Side-chain replacements in a nanobody against a histidine kinase domain protein

The starting design is a 118-residue nanobody, modelled against two helical stretches and their connecting loop in a signal transduction histidine kinase dimerisation/phosphoacceptor domain-containing protein from Candidatus Colwellbacteria. Every structure and reported effect rests on a computed prediction of the interface, not on measurement.

Target sequence, possibly one domain of the protein: MENPGEGQEDHLRVLKHNLKTPLTVVKGYLSFWKNDSNLRFPPKKQKEFVMKALENAEKLEELINTTFEEIMKDYEKKENKVI

Starting nanobody sequence: QVQLQESGGGLVQAGGSLRLSCAASGTTLSLYNAGWYRQAPGKEREFVATIVGSVATTYADSVKGRFTISRDNAKNTVYLQMNSLKPEDTAVYYCAVIPISSPDDLYWGQGTQVTVSS

Numbering is sequential along each chain and follows no antibody scheme. Binder N33 in CDR1, T50 and V52 in CDR2, and I98 in CDR3 gather around target F32. Framework residues Y37, F47 and W108 cover target L39 and F41 in the loop, while binder E44, D61 and D104 form salt bridges with target R40, K45 and K34, respectively. Each trial modifies the running best, which changes only when a variant outperforms it.

Trial 1. T50N leaves predicted binding about the same. In CDR2, threonine lies against target F32 and F41, whereas the more polar asparagine keeps only F32. Binder I98 gains contact with target S31, which may offset the loss.

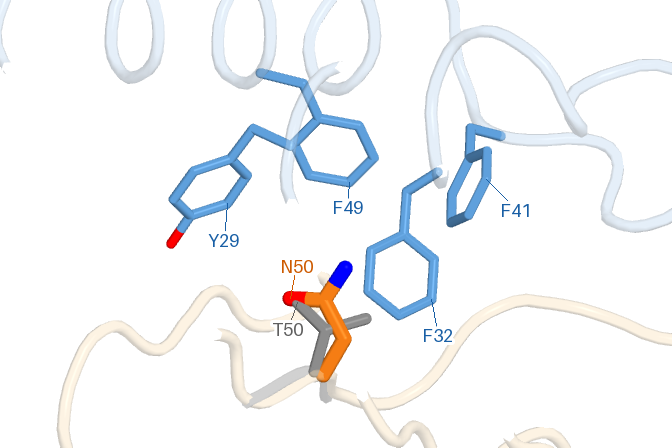
T50N near target Y29, F32, F41 and F49, with the old side chain gray, the new one orange and target residues blue. Each close-up shows one of several predicted models, with close polar atoms joined by dashes; a bond that most other predictions lack is treated as absent in the text.

Trial 2. T58S/I98N gives a better predicted binder and becomes the running best. In CDR2, S58 trades a hydrogen bond to target Y29 for bonds to K45 and E48, still touching F49. In CDR3, N98 exchanges packing against target F32, N35 and L39 for a hydrogen bond to S31. The backbone of binder T57 also bonds to target K52, while binder D61 loses its salt bridge. The new hydrogen bonds plausibly outweigh the losses, but neither replacement can be credited alone.

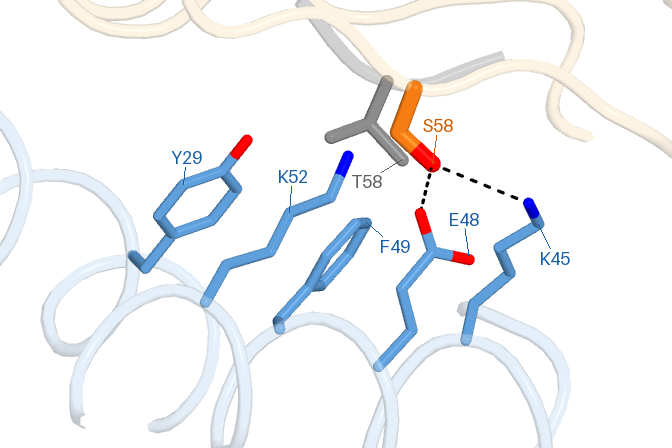
T58S with target Y29, K45, E48, F49 and K52.

Trial 3. T50N/I100Q is a far poorer predicted binder. Previously binder T50 met target F32 and F49, and I100 in CDR3 met target K27 and G28; the variant cannot be placed reliably. T50N is tolerated in the starting design, so the glutamine, the changed background or the combined gain in polarity may be responsible.

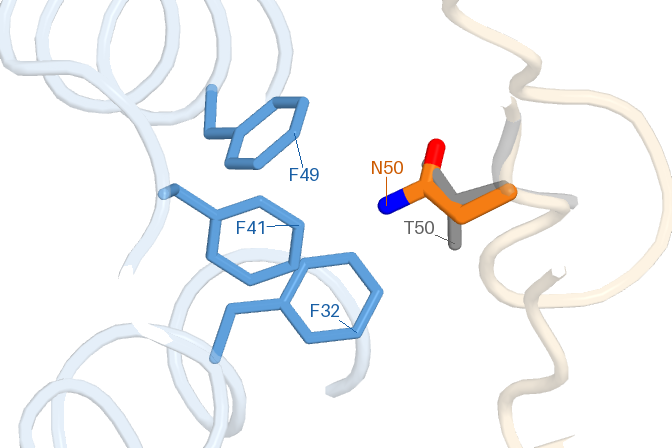
T50N, overlaid on the earlier design's pose, with target F32, F41 and F49.

Trial 4. N98S makes a poorer predicted binder. Serine hydrogen-bonds to target N35 instead of S31. This suggests that polarity alone is insufficient here, and that the reach of asparagine toward S31 matters.

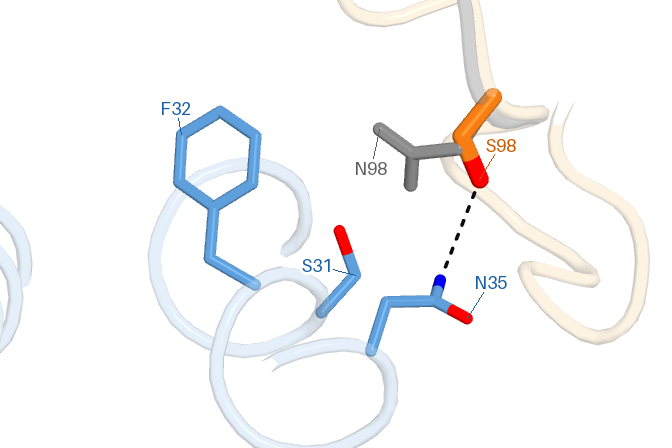
N98S beside target S31, F32 and N35.

Trial 5. With T50I/V52Y/P103S, predicted binding is essentially unchanged. The pose shifts: I50 keeps target F32 and exchanges F49 for F41, while the bulky Y52 keeps target G28 and F32 but leaves V25 and Y29 for T24. The backbone hydrogen bond from CDR3 position 103 moves from target N35 to N38. Binder N33 loses its hold on target G28, but contacts gained elsewhere appear to compensate.

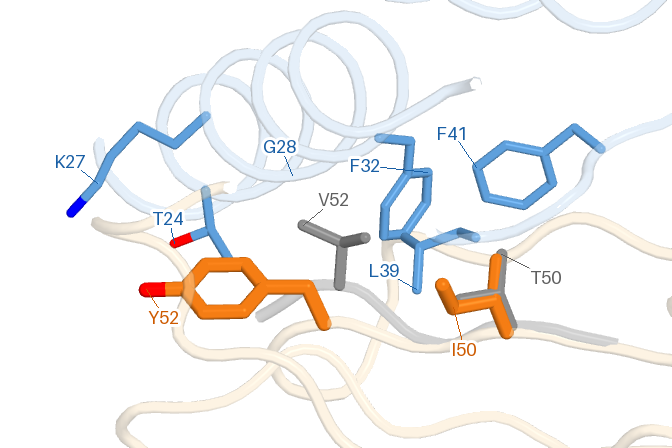
V52Y and T50I, with the old binder overlaid on the new pose, near target T24, G28, F32 and F41.

Trial 6. Y59L/I100Y/L106R yields a much poorer predicted binder. In the running best, the Y59 backbone in CDR2 bonds to target K45, I100 touches target K27 and G28, and L106 in CDR3 rests on target N38 and L39. No dependable pose emerges for the variant. A charged arginine may suit the nonpolar L39 badly, although its effect is not isolated.

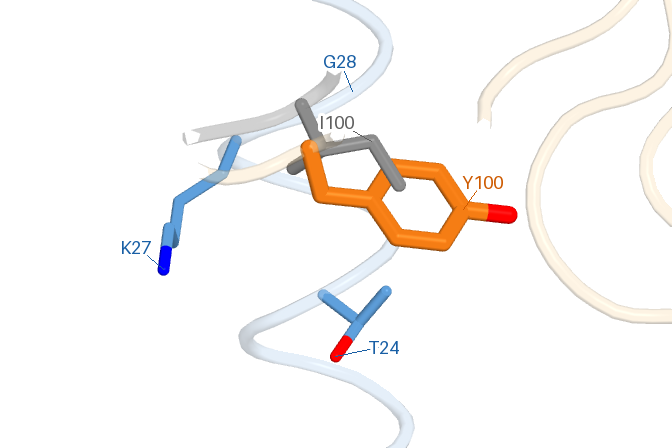
I100Y with target T24, K27 and G28.

Trial 7. N33E/V52T/L106F is a far poorer predicted binder. Its placement is uncertain, so only the old contacts offer clues. Binder N33 hydrogen-bonds to target S31 and the G28 backbone, V52 fits against target V25, G28, Y29 and F32, and L106 lies on the target loop. Adding charge and polarity at the largely nonpolar helix face could be costly, as could a larger side chain at the loop.

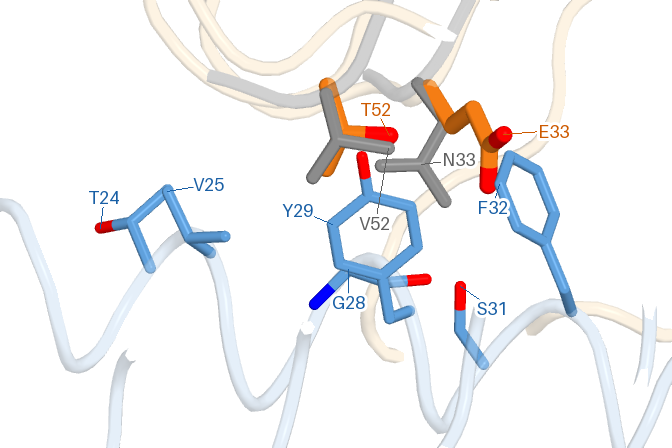
N33E and V52T, overlaid on the earlier design's pose, with target V25, G28, Y29, S31 and F32.

Trial 8. S58G/N98R produces a much poorer predicted binder, with no trustworthy pose. Glycine removes the hydroxyl that bonds to target K45 and E48, and arginine puts a long, charged side chain where asparagine bonds to target S31. Either could account for the decline.

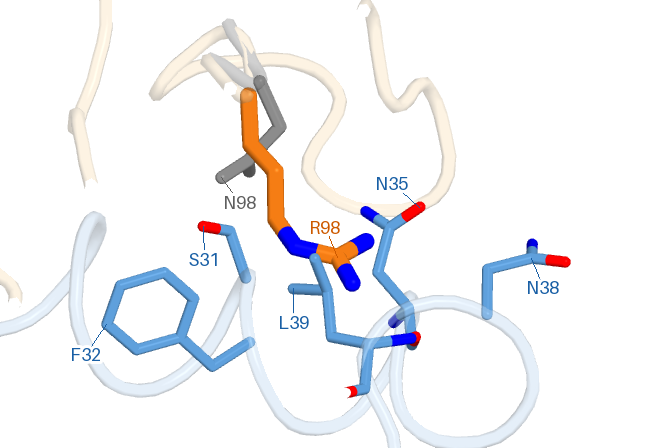
N98R, overlaid on the earlier design's pose, with target S31, F32, N35 and L39.

Trial 9. I100Y alone makes little difference to predicted binding. Tyrosine retains target K27 and G28 and extends to T24, without evident benefit. Its tolerance suggests that the decline in trial 6 involves Y59L or L106R.

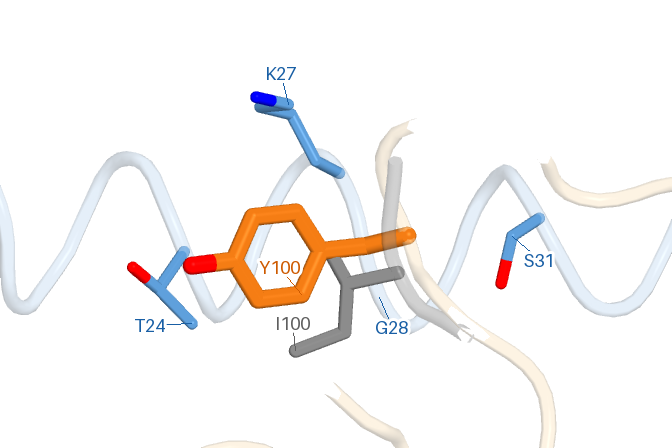
I100Y beside target T24, K27, G28 and S31.

Trial 10. After T50S/V52L, the design is a far poorer predicted binder and cannot be positioned with confidence. Serine lacks a methyl group where T50 meets target F32 and F49, and leucine changes the length and branching of the side chain facing target V25, G28, Y29 and F32. This surface seems sensitive to shape, although trial 5 shows that some larger pairs can be accommodated in a shifted pose.

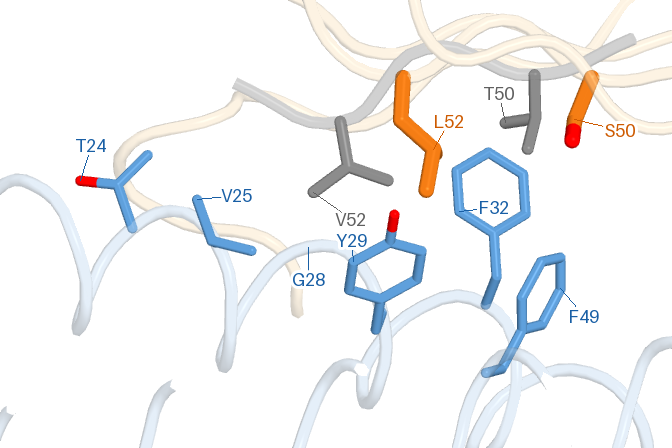
V52L and T50S among target V25, G28, Y29, F32 and F49.

Trial 11. N98I/P99D/I100L is about level with the running best as a predicted binder. Within CDR3, I98 replaces the hydrogen bond to target S31 with packing against S31, F32 and N35. D99 loses proline's marginal contact with target S31, and L100 keeps only target K27. Nonpolar packing at position 98 may substitute for the hydrogen bond in this setting.

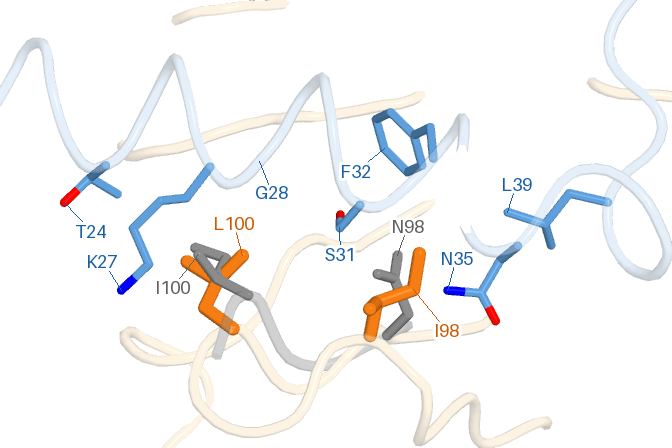
I100L and N98I with target K27, G28, S31, F32 and N35.

Trial 12. Y59F/D105E has no clear effect on predicted binding. Position 59 bonds to target K45 through its backbone, so the tyrosine hydroxyl appears dispensable. In CDR3, E105 only grazes target N35, where aspartate had no stable partner. Binder N98 gains target F32, while binder P103 loses its contacts.

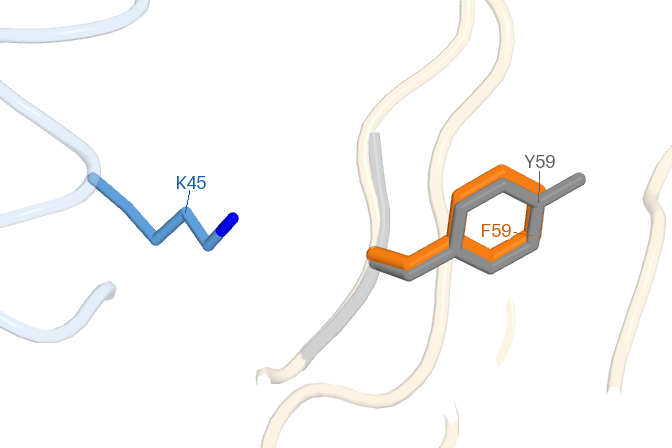
Y59F next to target K45.

Trial 13. I100F results in a poorer predicted binder. Isoleucine lay against target K27 and G28, but the variant has no reliable placement. Because tyrosine is tolerated, ring size alone is an unlikely cause, and the contacts do not explain the difference.

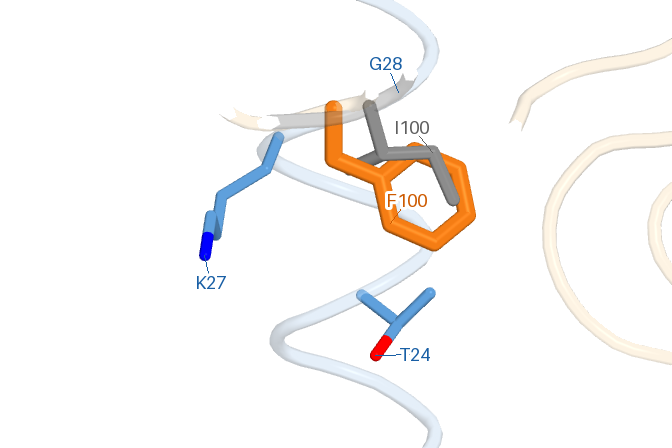
I100F with target T24, K27 and G28.

Trial 14. V55S/P99T/D104Q is a better predicted binder, and all three replacements are carried forward. In CDR3, Q104 gives up the salt bridge to target K34, instead lying against that lysine and hydrogen-bonding to target N35. Position 55 in CDR2 still has no stable contact, and position 99 still only brushes target S31. Binder I100 gains target T24 as P103 loses its contacts. Glutamine makes the most visible change, but the other two replacements could act through loop shape.

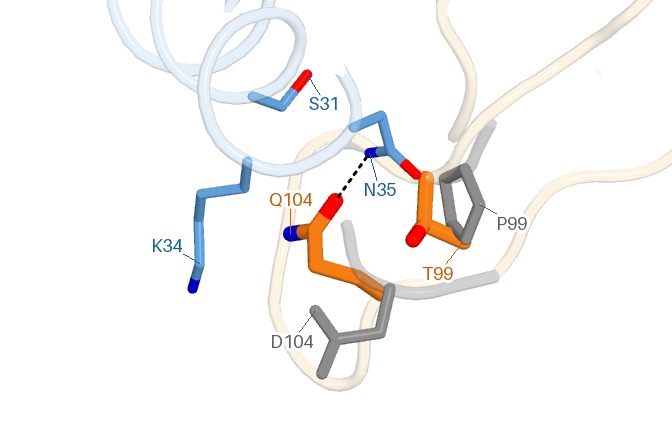
D104Q and P99T near target S31, K34 and N35.

Trial 15. N98I/Q104D, which restores two starting residues, gives a poorer predicted binder. D104 regains the salt bridge with target K34 and still bonds to N35, while I98 exchanges the bond to target S31 for packing against F32 and N35. Binder I100 loses target T24, and W108 loses target L39. The salt bridge apparently cannot make up for these losses.

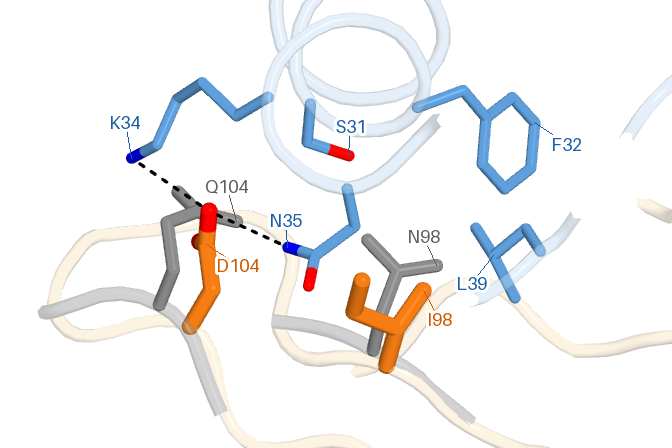
N98I and Q104D with target S31, F32, K34 and N35.

Trial 16. A56S makes a better predicted binder, which becomes the running best. Alanine in CDR2 already touches target Y29, and serine preserves that contact while adding a hydrogen bond to it. Binder N98 also gains target L39. The likely benefit is a new polar interaction at little cost in size.

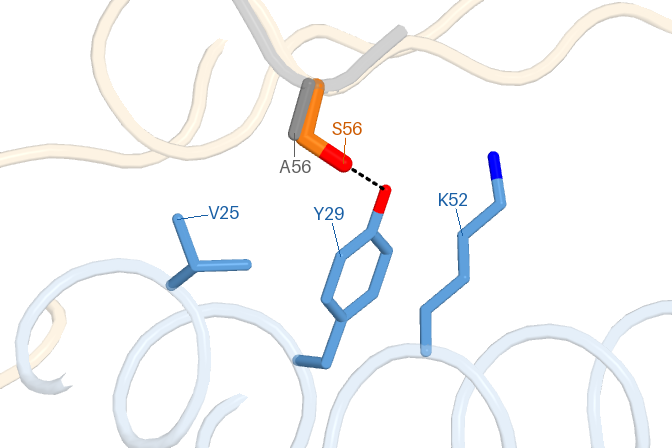
A56S beside target V25, Y29 and K52.

Trial 17. V52I/I100T/L106I is a poorer predicted binder. I52 keeps all of valine's partners, T100 moves from target T24 and G28 to K27, and I106 adds target N35 to L39. Elsewhere, binder N33, F47 and T50 lose target F32, P42 and F49, respectively, and binder K64 approaches the similarly charged target K45. Looser packing and repulsion may both contribute.

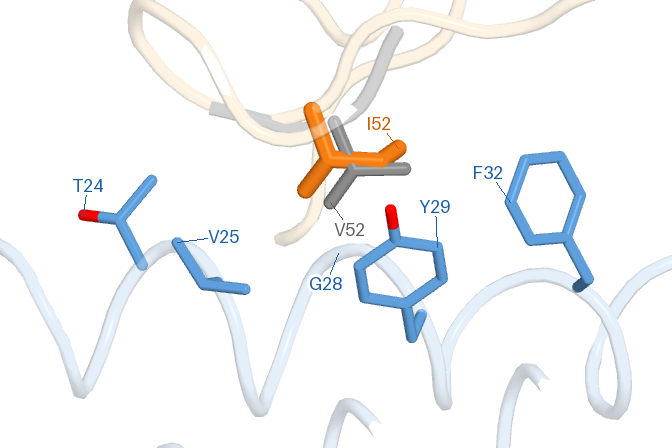
V52I among target V25, G28, Y29 and F32.

Trial 18. With I100H/Q104D/L106W, the design becomes a poorer predicted binder. H100 leaves target T24 and G28 and scarcely reaches K27, while D104 trades packing against target K34 and N35 for the K34 salt bridge. W106 moves from target L39 to F32 and N35, and binder N98 loses target F32 and L39. Tryptophan may be crowding N98, though no replacement is isolated.

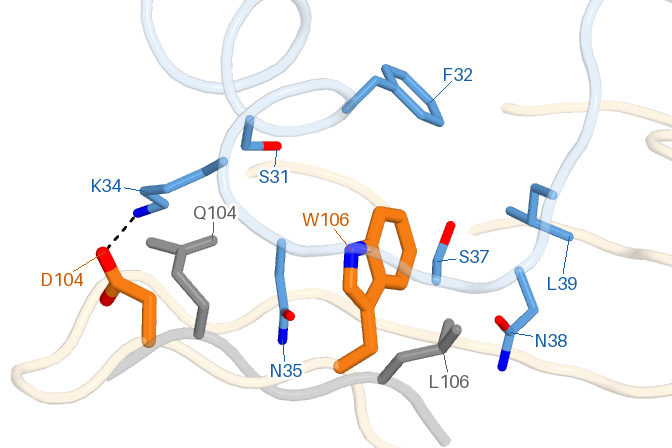
L106W and Q104D with target F32, K34, N35 and L39.

The overall best design comes from trial 16 and carries V55S/A56S/T58S/I98N/P99T/D104Q. It is a far better predicted binder than the starting design, and its interface is modelled with moderate confidence.

Final sequence: QVQLQESGGGLVQAGGSLRLSCAASGTTLSLYNAGWYRQAPGKEREFVATIVGSSSTSYADSVKGRFTISRDNAKNTVYLQMNSLKPEDTAVYYCAVNTISSPQDLYWGQGTQVTVSS

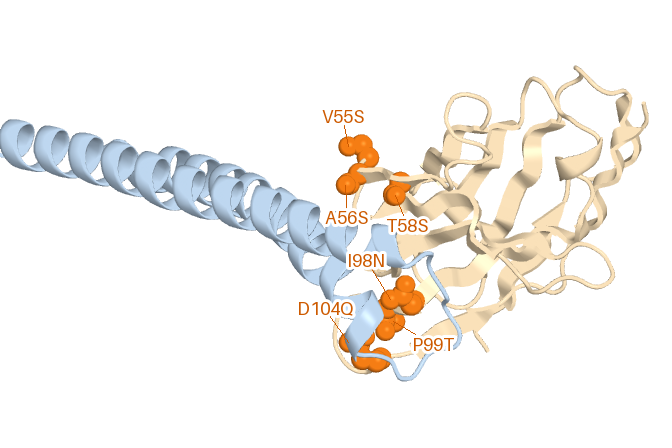
The whole final complex, with the target pale blue, the binder pale orange and side chains that differ from the start as orange spheres.

Against this target, the predictions favor compact side chains over the helix face around G28 and F32. Binder T50 and V52 supply packing there, the amides of N33 and N98 hydrogen-bond to target S31, and I100 covers target T24 and G28. Small hydroxyl side chains suit the neighbouring part of CDR2, where S56 bonds to target Y29 and S58 to target K45 and E48; only the gain from S56 is isolated. At the target loop, binder Y37, F47, L106 and W108 provide nonpolar cover for L39, F41 and P42, and binder E44 pairs with target R40. Designs with neutral Q104 are favored over those with a salt bridge to target K34, though always alongside other replacements.

The predictions disfavor serine at binder position 98 and phenylalanine at 100. They most strongly disfavor combinations that introduce charge at 33, 98 or 106, or that pair a smaller or more polar residue at 50 with a change at 52 or 100.